Today's target is the PilZ domain-containing protein from *Elstera cyanobacteriorum*.

Target sequence: MAFSQRATRRYAGTANTPYNRHDKRYRDPVLRLDIGGRLYDTEDWGLGGFRVAGFRAPFTVGDHIDGIILNDTGSPAGRFTVQLVSTGGADTPARFRFHQLSDAAFELLQGYVLRPQ

Starting binder: MRYEYEFIEEVRREMRRIFRRVNNNGNREAAERELRRLAERVIRFLREEGLFEENEEFSRILEEARERGNDIFEIIEGILEAIKILRRRMRR

This is the structural model for those sequences.
């Protein structure tokens, strides 16, 4: 991973420009998630949370929500809870922060992080 | 080669043990302290191997996680990045 910090990243972070996020965010693989009974694909994710487009549910910022990571066949691969950080909008994904990850979910995400790139 | 492999396995084992305690009893503050100690052991090991200064992104991640200190996942991410560096060295 190159450590270059380009201006394109800063255009999106107008609120937090002095602080460059150090979290690694992954677009690949796309995680398939069941959040509150509805299915979503991640825009990106890291060990600290994820973003999904088109989030629609009767939750408010700060709510804790149960979820499940699904495998390629649609079966549960790991349970988690998240806190809704931002609901997003038409052009902005909703943001979630992991509150807890089951052992299975943690091992799954860790495995993806440790894969050679 | 053998020390690096054993070190990686010990770090992964300790990280799993610490994370399970968070899941089981929710004591995030104690887990955070343990993860910081583990991260400092990793930093020390990388310095002794001459790798710490060669990876500015990794060094910045761990130093910021050490200073900010409130997000256990950021600390874990830093430790996983260190494991990637060690694994690359082992493959050489």
């Amino acid at each position: 991973m190159a450590f270059s910090q380009r201006a394109t990243r800063r255009y999106a972070g107008t609120a937090n420009t002095p602080y460059n996020r150090h979290d690694k965010r992954y677009r690949d693989p796309v995680l398939r998630l069941d959040i509150g009974g509805r299915l979503y694909d991640t825009e990106d994710w890291g060990l600290g949370g994820f973003r999904v487009a088109g989030f629609r549910a009767p939750f408010t910022v700060g709510d804790h929500i149960d979820g499940i990571i699904l495998n390629d066949t649609g079966s549960p691969a790991g349970r988690f809870t998240v806190q809704l950080v931002s609901t997003g909008g038409a052009d902005t994904p909703a943001r979630f922060r992991f509150h807890q990850l089951s052992d299975a979910a943690f091992e799954l995400l860790q495995g993806y992080v440790l894969r050679p790139q | 080669m053998r020390y690096e492999y054993e070190f990686i396995e010990e770090v992964r084992r300790e990280m799993r043990r610490i994370f399970r305690r968070v899941n089981n009893n929710g004591n995030r503050e104690a887990a955070e302290r343990e993860l910081r100690r583990l991260a400092e052991r990793v930093i020390r090991f990388l310095r002794e191997e001459g790798l710490f200064e060669e990876n500015e992104e990794f060094s910045r991640i761990l130093e910021e996680a050490r200073e900010r200190g409130n997000d256990i996942f950021e600390i874990i991410e830093g430790i996983l990045e260190a494991i990637k560096i060690l694994r690359r060295r082992m493959r050489r």

All structures and binding effects described here are computed predictions, and none has been measured.

## Round 1

We start with three substitutions at once: Arg68→Glu on the binder's helix 3, and Glu77→Lys and Lys84→Ile on its helix 4. The starting binder has no dependable predicted placement on the target, so we can't say what the old residues touch. Two of these changes reverse a charge, and the third trades a charge for a greasy side chain.

Our model suggests that the trio does not noticeably affect recognition of the target, so the starting design stays the best design so far. The new side chains have no reliable placement either, and the contacts can't explain the result.

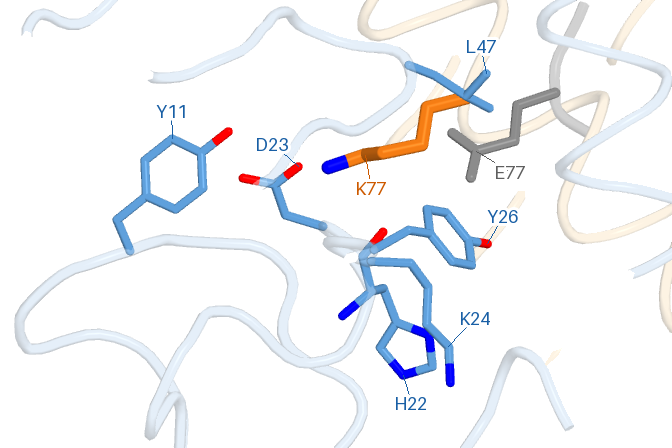
Close-up of Glu77→Lys, with the old side chain in gray, the new one in orange and target residues including His22, Asp23, Lys24 and Leu47 in blue. Here and below, any dashes link polar atoms that lie close in one sampled model; the discussion ignores those that don't recur across predictions.

## Round 2

Now a single substitution near the end of helix 4, Arg87→Trp, made on the starting design. It swaps a long, charged side chain for a large aromatic one. Again, we have no trustworthy contacts for the old arginine.

Model output for Arg87→Trp: predicted binding to the target about unaltered. The tryptophan gets no dependable placement, so the contacts offer no explanation. The starting design carries on.

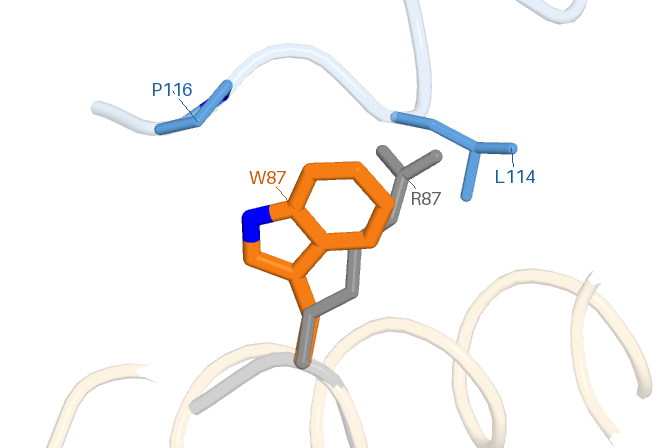
Close-up of Arg87→Trp, the old binder laid onto the new pose, with target residues Leu114 and Pro116.

## Round 3

Same position, different side chain: Arg87→Leu. The charge goes, as before, but the replacement is compact and aliphatic.

The Arg87→Leu variant's predicted binding to the target outperforms the best design so far, and it takes over that title. The binder now has a placement we can read, with Leu87 lightly touching the target's Leu114. A modest greasy side chain plausibly suits a greasy neighbor, though so light a contact hardly accounts for the whole gain. Tryptophan's result says that removing the charge isn't enough by itself.

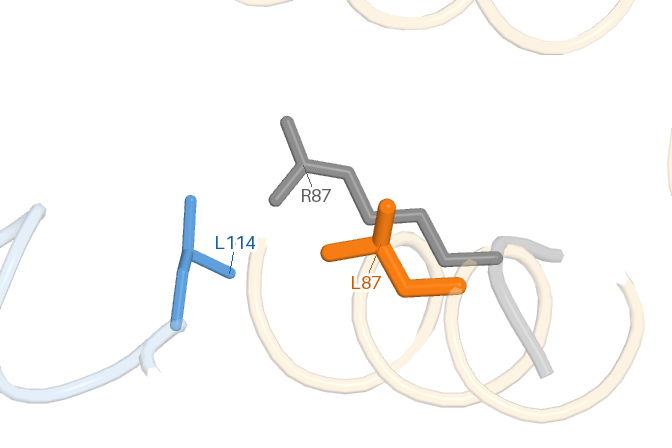
Close-up of Arg87→Leu, with target residue Leu114.

## Round 4

With Leu87 in place, three substitutions arrive together: Arg16→Pro on helix 1, and Glu77→Met and Ile83→Asn on helix 4. Arg16 packs against the target's Glu107 and forms a salt bridge with it. Glu77 packs on Leu47 and hydrogen-bonds to the backbone of Lys24 and Leu47, although it sits near the like-charged Asp23. Ile83 packs on Leu114.

Our model suggests that this combination severely hinders recognition of the target, and the reliable placement disappears. Proline tends to disrupt a helix, and asparagine is a poor match for a greasy contact, so either could contribute. The three came together, so we can't divide the blame. The Leu87 design remains the best so far.

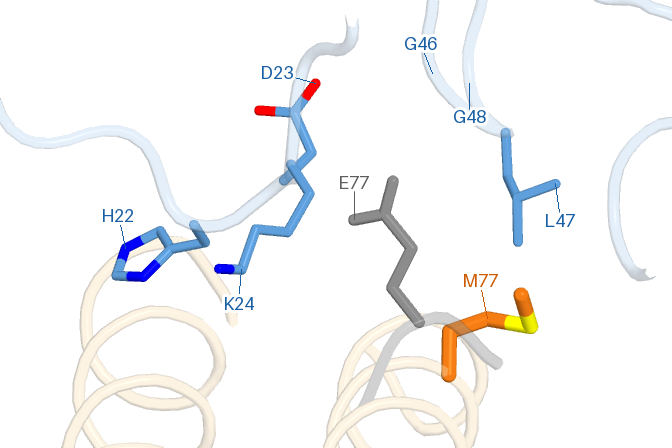
Close-up of Glu77→Met, the variant laid onto the earlier design's pose, with target residues including His22, Asp23, Lys24 and Leu47.

## Round 5

Next, Leu80→Lys, alone, on helix 4. Leu80 packs against three target residues: Gln110, Val113 and Leu114.

Model output for Leu80→Lys: strongly impaired predicted binding to the target. No dependable placement survives. The likely reason is that a charged side chain is costly to bury where a leucine had been packing on Val113 and Leu114. The substitution is dropped.

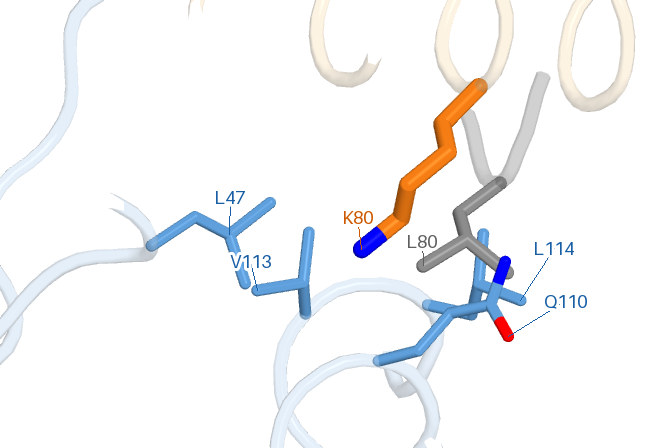
Close-up of Leu80→Lys, with target residues Leu47, Gln110, Val113 and Leu114.

## Round 6

The same leucine now takes the opposite charge: Leu80→Glu, again on the Leu87 design. The contacts at stake are the same, with Gln110, Val113 and Leu114.

The Leu80→Glu variant's predicted binding to the target falls far below the best design so far, and the placement is lost once more. Since both signs of charge fail, the trouble is probably charge itself in a greasy spot, rather than repulsion from one particular neighbor.

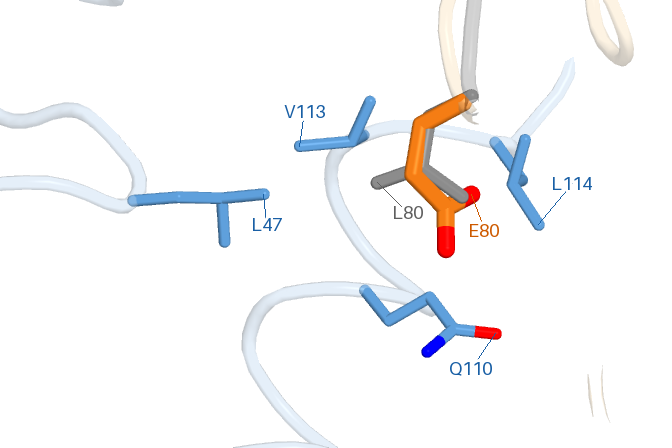
Close-up of Leu80→Glu, the variant laid onto the earlier design's pose, with target residues Leu47, Gln110, Val113 and Leu114.

## Round 7

Back to helix 1, for Arg16→Gln by itself. Arg16 has that salt bridge with the target's Glu107, so this substitution gives up a charge pair for a shorter, neutral, still polar side chain.

Our model suggests that Arg16→Gln enhances recognition of the target, and it becomes the best design so far. The binder shifts a little. Gln16 now hydrogen-bonds to the backbone of Asp103 and packs on Phe106, while the binder's Phe73 loses its packing on Leu47. Perhaps the new contacts repay the lost salt bridge, but the shift makes that a cautious reading.

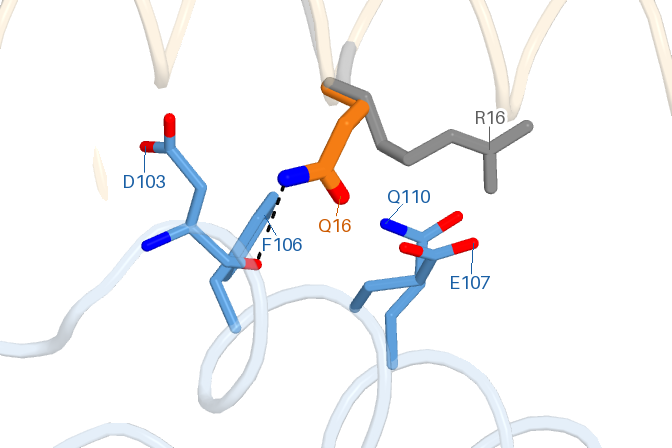
Close-up of Arg16→Gln, the old binder laid onto the new pose, with target residues Asp103, Phe106, Glu107 and Gln110.

## Round 8

On the Gln16 design, three substitutions: Arg12→Tyr on helix 1, with Phe73→Met and Glu81→Arg on helix 4. Arg12 hydrogen-bonds to Gln110 and packs on Gln110 and Leu114. Phe73 packs on Leu101. Glu81 only grazes Lys24 and Tyr26.

Model output for this trio: severely impaired predicted binding to the target, with no reliable placement left. Glu81→Arg puts a positive charge near the target's Lys24, which could hurt, but so could losing the contacts of Arg12 or Phe73. This round can't separate them, and the Gln16 design stands.

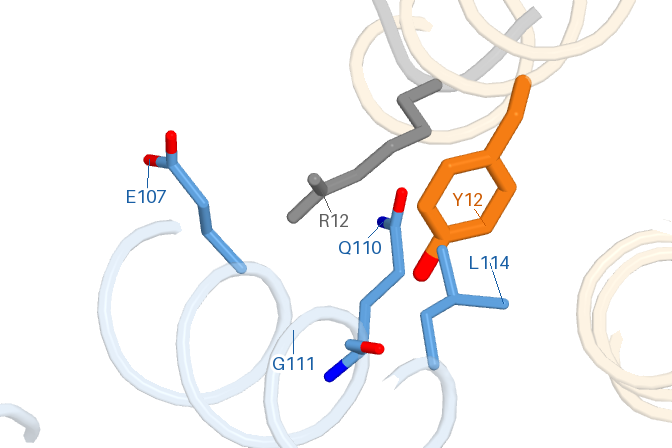
Close-up of Arg12→Tyr, the variant laid onto the earlier design's pose, with target residues Glu107, Gln110, Gly111 and Leu114.

## Round 9

Three more: Gln16→Phe on helix 1, and Glu74→Ala and Gly78→Asp on helix 4. Gln16 holds the Asp103 backbone and packs on Phe106. Glu74 lightly touches His22, and Gly78 has no steady contact with the target.

The triple variant's predicted binding to the target falls far short of the best design so far, so nothing is kept. The binder shifts, and Phe16 packs on Asp103 and Glu107 instead of Phe106. Glu81 gains a hydrogen bond to Tyr26, but Asn23 loses one to Asp103. Phenylalanine can't replace glutamine's side-chain hydrogen bond, yet with three changes at once that is only one candidate cause.

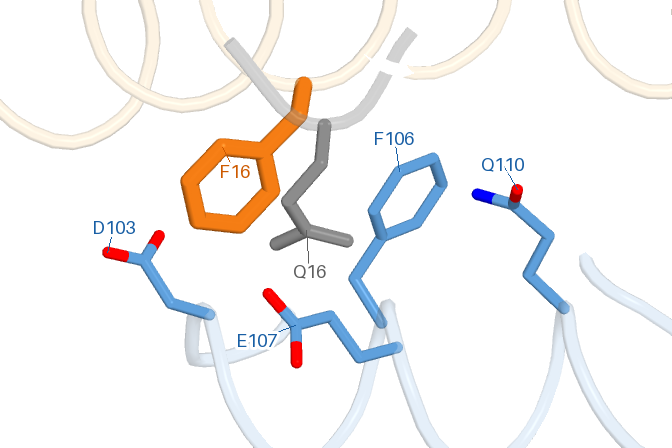
Close-up of Gln16→Phe, with target residues Asp103, Phe106, Glu107 and Gln110.

## Round 10

Position 16 again, now isolated: Gln16→Ala. At stake are the hydrogen bond to the Asp103 backbone and the packing on Phe106.

Our model suggests that Gln16→Ala hinders recognition of the target, plainly though not drastically. Ala16 just grazes Phe106 and Glu107, and in the shifted pose Arg20 loses its salt bridge with Asp103. Alanine is probably too small to fill the space and has no polar group to offer. Gln16 stays.

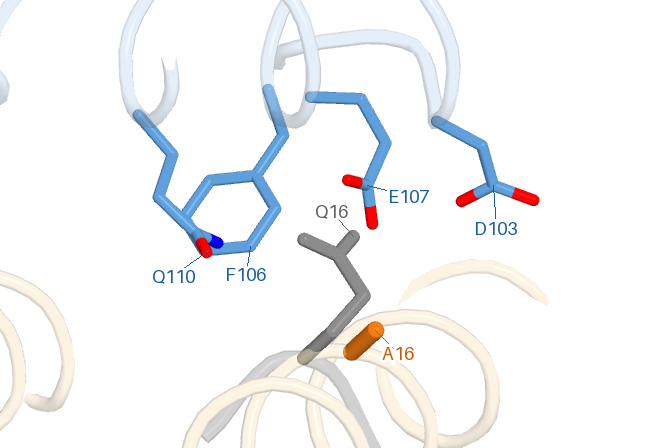
Close-up of Gln16→Ala, with target residues Asp103, Phe106, Glu107 and Gln110.

## Round 11

One position back along helix 1, we have Met15→Leu. Met15 makes light contact with the target's Phe106 and Gln110.

Model output for Met15→Leu: predicted binding to the target about unaltered. Leu15 touches the same two residues just as lightly, and Glu81 picks up a hydrogen bond to Tyr26 as the pose shifts. One greasy side chain replaces another of similar size, so a small effect is unsurprising. The best design so far keeps Met15.

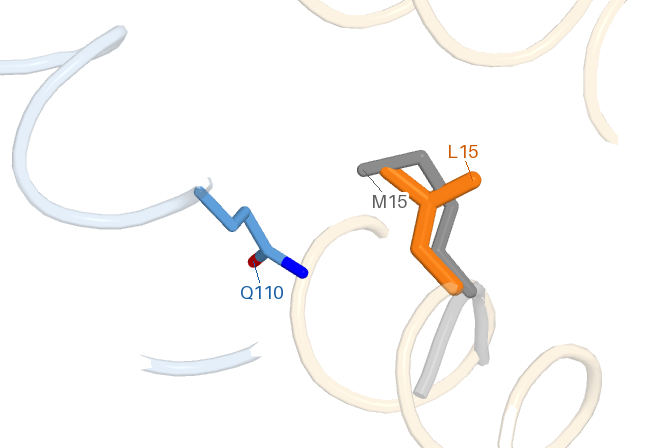
Close-up of Met15→Leu, the old binder laid onto the new pose, with target residue Gln110.

## Round 12

Now Glu57→Asp on helix 3, a substitution that keeps the charge and shortens the side chain. Glu57 has no steady contact with the target.

The Glu57→Asp variant's predicted binding roughly parallels the best design so far, which doesn't change. Asp57 has no steady contact either, so a conservative swap here probably has little to disturb.

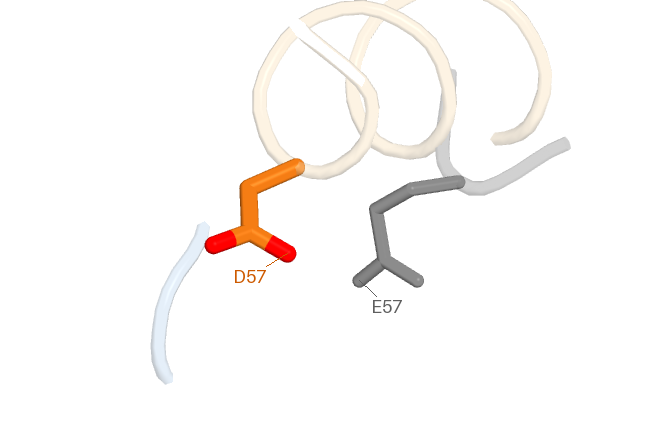
Close-up of Glu57→Asp, the old binder laid onto the new pose, with no target residue near enough to be drawn.

## Round 13

We return to position 12 with a single substitution, Arg12→Phe. The arginine's hydrogen bond to Gln110 and its packing on Gln110 and Leu114 are what we're trading for an aromatic ring.

Our model suggests that Arg12→Phe severely hinders recognition of the target, and the dependable placement vanishes. Phenylalanine can pack, but its side chain can't hydrogen-bond to Gln110, which may be part of the cost. Arg12 stays.

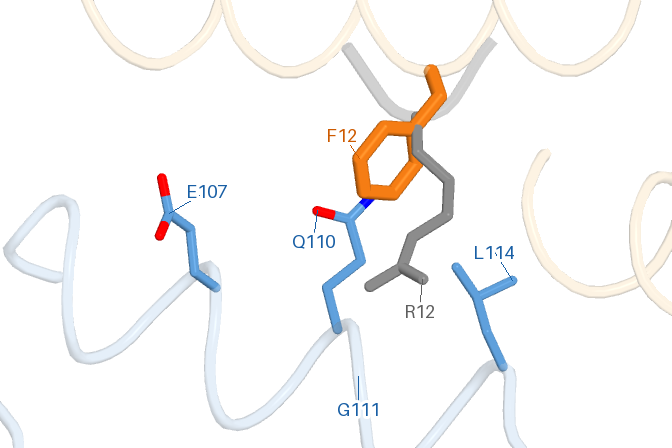
Close-up of Arg12→Phe, with target residues Glu107, Gln110, Gly111 and Leu114.

## Round 14

Three together again: Gln16→Tyr and Asn23→Lys on helix 1, and Glu74→Lys on helix 4. Gln16 has its Asp103 backbone and Phe106 contacts. Asn23 hydrogen-bonds to the backbone of Leu101 and to Asp103, while Glu74 lightly touches His22.

Model output for this trio: severely impaired predicted binding to the target, with no trustworthy placement. Losing the contacts of Gln16 and Asn23 could well matter, but the round doesn't tell us which change does the damage. The Gln16 design continues.

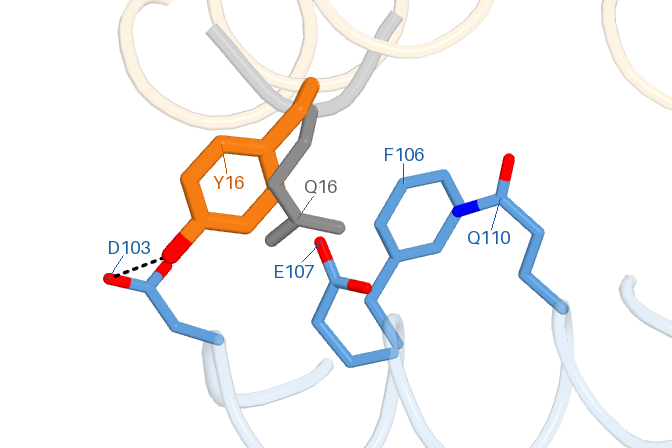
Close-up of Gln16→Tyr, with target residues Asp103, Phe106, Glu107 and Gln110.

## Round 15

On helix 3, Arg68→Met. Arg68 brushes against the target's Arg9, Arg10, Tyr19 and His22.

The Arg68→Met variant's predicted binding roughly parallels the best design so far, so Arg68 is retained. Met68 has no steady contact, while Phe73 regains its packing on Leu47 in a shifted pose. The arginine's touches were light, and two of them were to like-charged arginines, so there was probably little to lose.

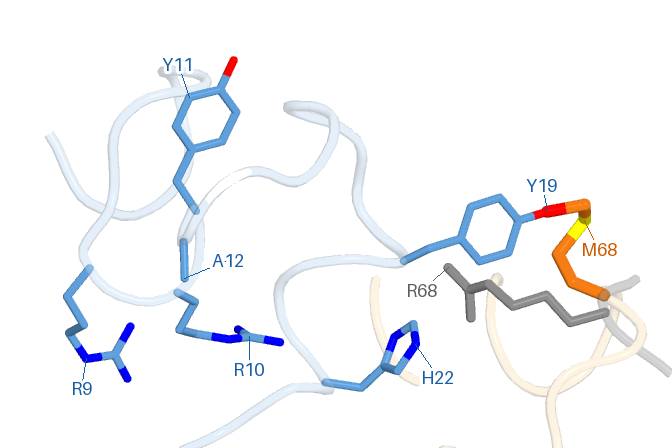
Close-up of Arg68→Met, with target residues including Arg9, Arg10, Tyr19 and His22.

## Round 16

Three substitutions on three helices: Phe19→Asn on helix 1, Arg37→Glu on helix 2 and Ile61→Ala on helix 3. Phe19 packs on the target's Leu101 and Phe106. Arg37 has no steady contact, and Ile61 barely reaches His22.

Our model suggests that the trio greatly enhances recognition of the target, and all three are carried forward in a new best design so far. Asn19 hydrogen-bonds to the backbone of Leu101 and still packs on Phe106. Glu37 touches nothing steadily, and Ala61 lightly meets Tyr19 and Arg21. The pose shifts: Met15 now packs on Phe106, and Phe73 on Leu47 and Phe98, while Asn23 loses its hydrogen bond to Asp103. Asparagine's polar group may help at the exposed backbone, but no single change can claim the gain.

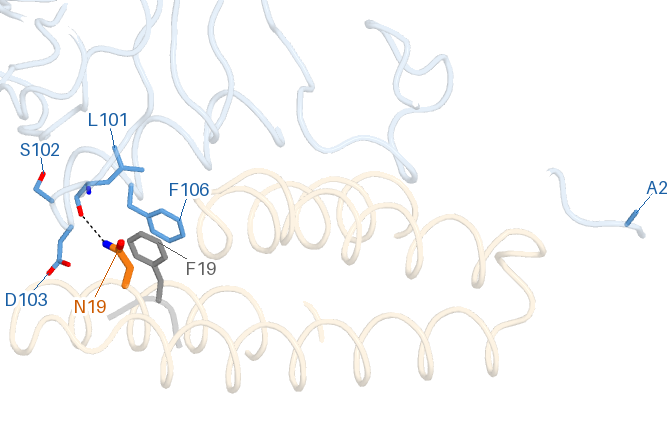
Close-up of Phe19→Asn, with target residues including Leu101, Ser102, Asp103 and Phe106.

## Round 17

On this new design, Glu77→Lys returns, alone this time. Glu77 packs on His22 and Leu47 and hydrogen-bonds to the backbone of Lys24.

Model output for Glu77→Lys: predicted binding to the target about unaltered. Lys77 still packs on Leu47 and hydrogen-bonds to the backbone of His22 instead. Both side chains are long and polar, so one set of contacts plausibly makes up for the other, despite the reversed charge. Glu77 stays.

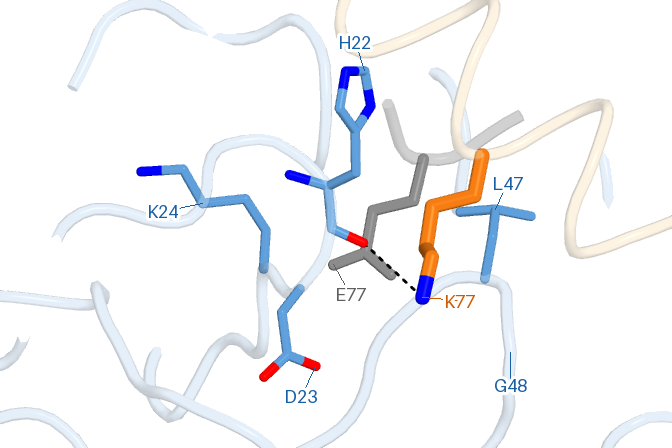
Close-up of Glu77→Lys, with target residues including His22, Asp23, Lys24 and Leu47.

## Round 18

Finally, Gln16→Phe, also alone now. Gln16 still hydrogen-bonds to the Asp103 backbone and packs on Phe106.

The Gln16→Phe variant's predicted binding roughly parallels the best design so far, which therefore keeps Gln16. Phe16 packs on Asp103 and Phe106, and Arg68 loses a hydrogen bond to His22 as the pose shifts. Aromatic packing on Phe106 may compensate for the lost polar contact. In Round 9, the same substitution came with two others, on a different background, and missed Phe106.

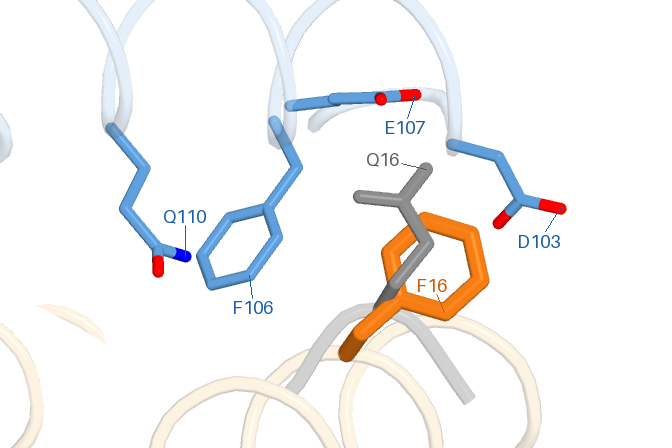
Close-up of Gln16→Phe, with target residues Asp103, Phe106, Glu107 and Gln110.

## Where the design ends up

The overall best is the design from Round 16, carrying Leu87, Gln16, Asn19, Glu37 and Ala61. Its predicted binding is far better than the starting binder's, and its modelled interface is well defined.

Final binder: MRYEYEFIEEVRREMQRINRRVNNNGNREAAERELRELAERVIRFLREEGLFEENEEFSRALEEARERGNDIFEIIEGILEAIKILLRRMRR

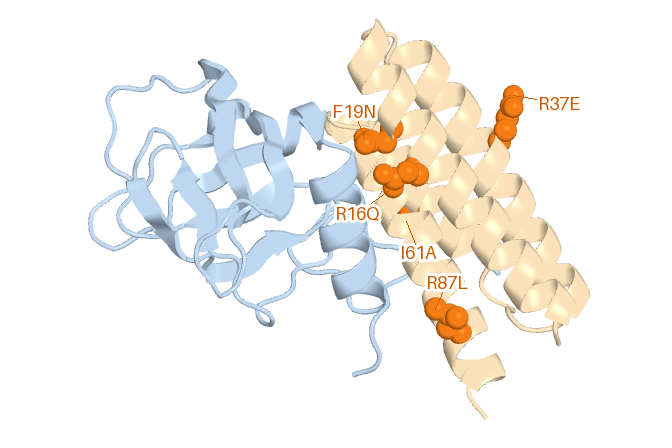
The whole final complex, with the target in pale blue, the binder in pale orange and the side chains that differ from the start as orange spheres.

## What this target wants from a binder

The predictions favor a binder that lays helices 1 and 4 against the target's Asp103–Leu114 helix and the neighboring Phe98–Leu101 strand, with helix 4 also reaching the loops around His22–Tyr26 and Leu47.

Helix 4 supplies the greasy side. Position 80 wants an uncharged, greasy side chain against Leu47, Val113 and Leu114, since either charge there is predicted to be ruinous. Position 87 favors leucine near Leu114, and tryptophan brought no such gain. Phe73, Ile76 and Ile83 add greasy contacts. Phe73 and Ile83 were replaced only in groups that failed, so keeping them is prudent rather than proven.

Helix 1 mixes polar and greasy contacts. Arg12 is worth keeping for Gln110 and Leu114, as phenylalanine alone is predicted to fail badly. Position 16 seems to need enough side chain to pack on Phe106: glutamine does this, phenylalanine matches it in the final design, and alanine falls short. Asn19 and Asn23 offer hydrogen bonds to the backbone of Leu101, and Arg20 pairs with Asp103. The case for Asn19 is tied to the two changes that came with it, and Asn23 was replaced only within a failing group.

Some positions look forgiving. Position 77 accepts glutamate or lysine, position 15 methionine or leucine, and position 68 arginine or methionine, though the last two were tested before the final changes.

What to avoid, then, is charge in the greasy patch around Val113 and Leu114, a side chain too small to reach Phe106, and the loss of Arg12's polar contact with Gln110.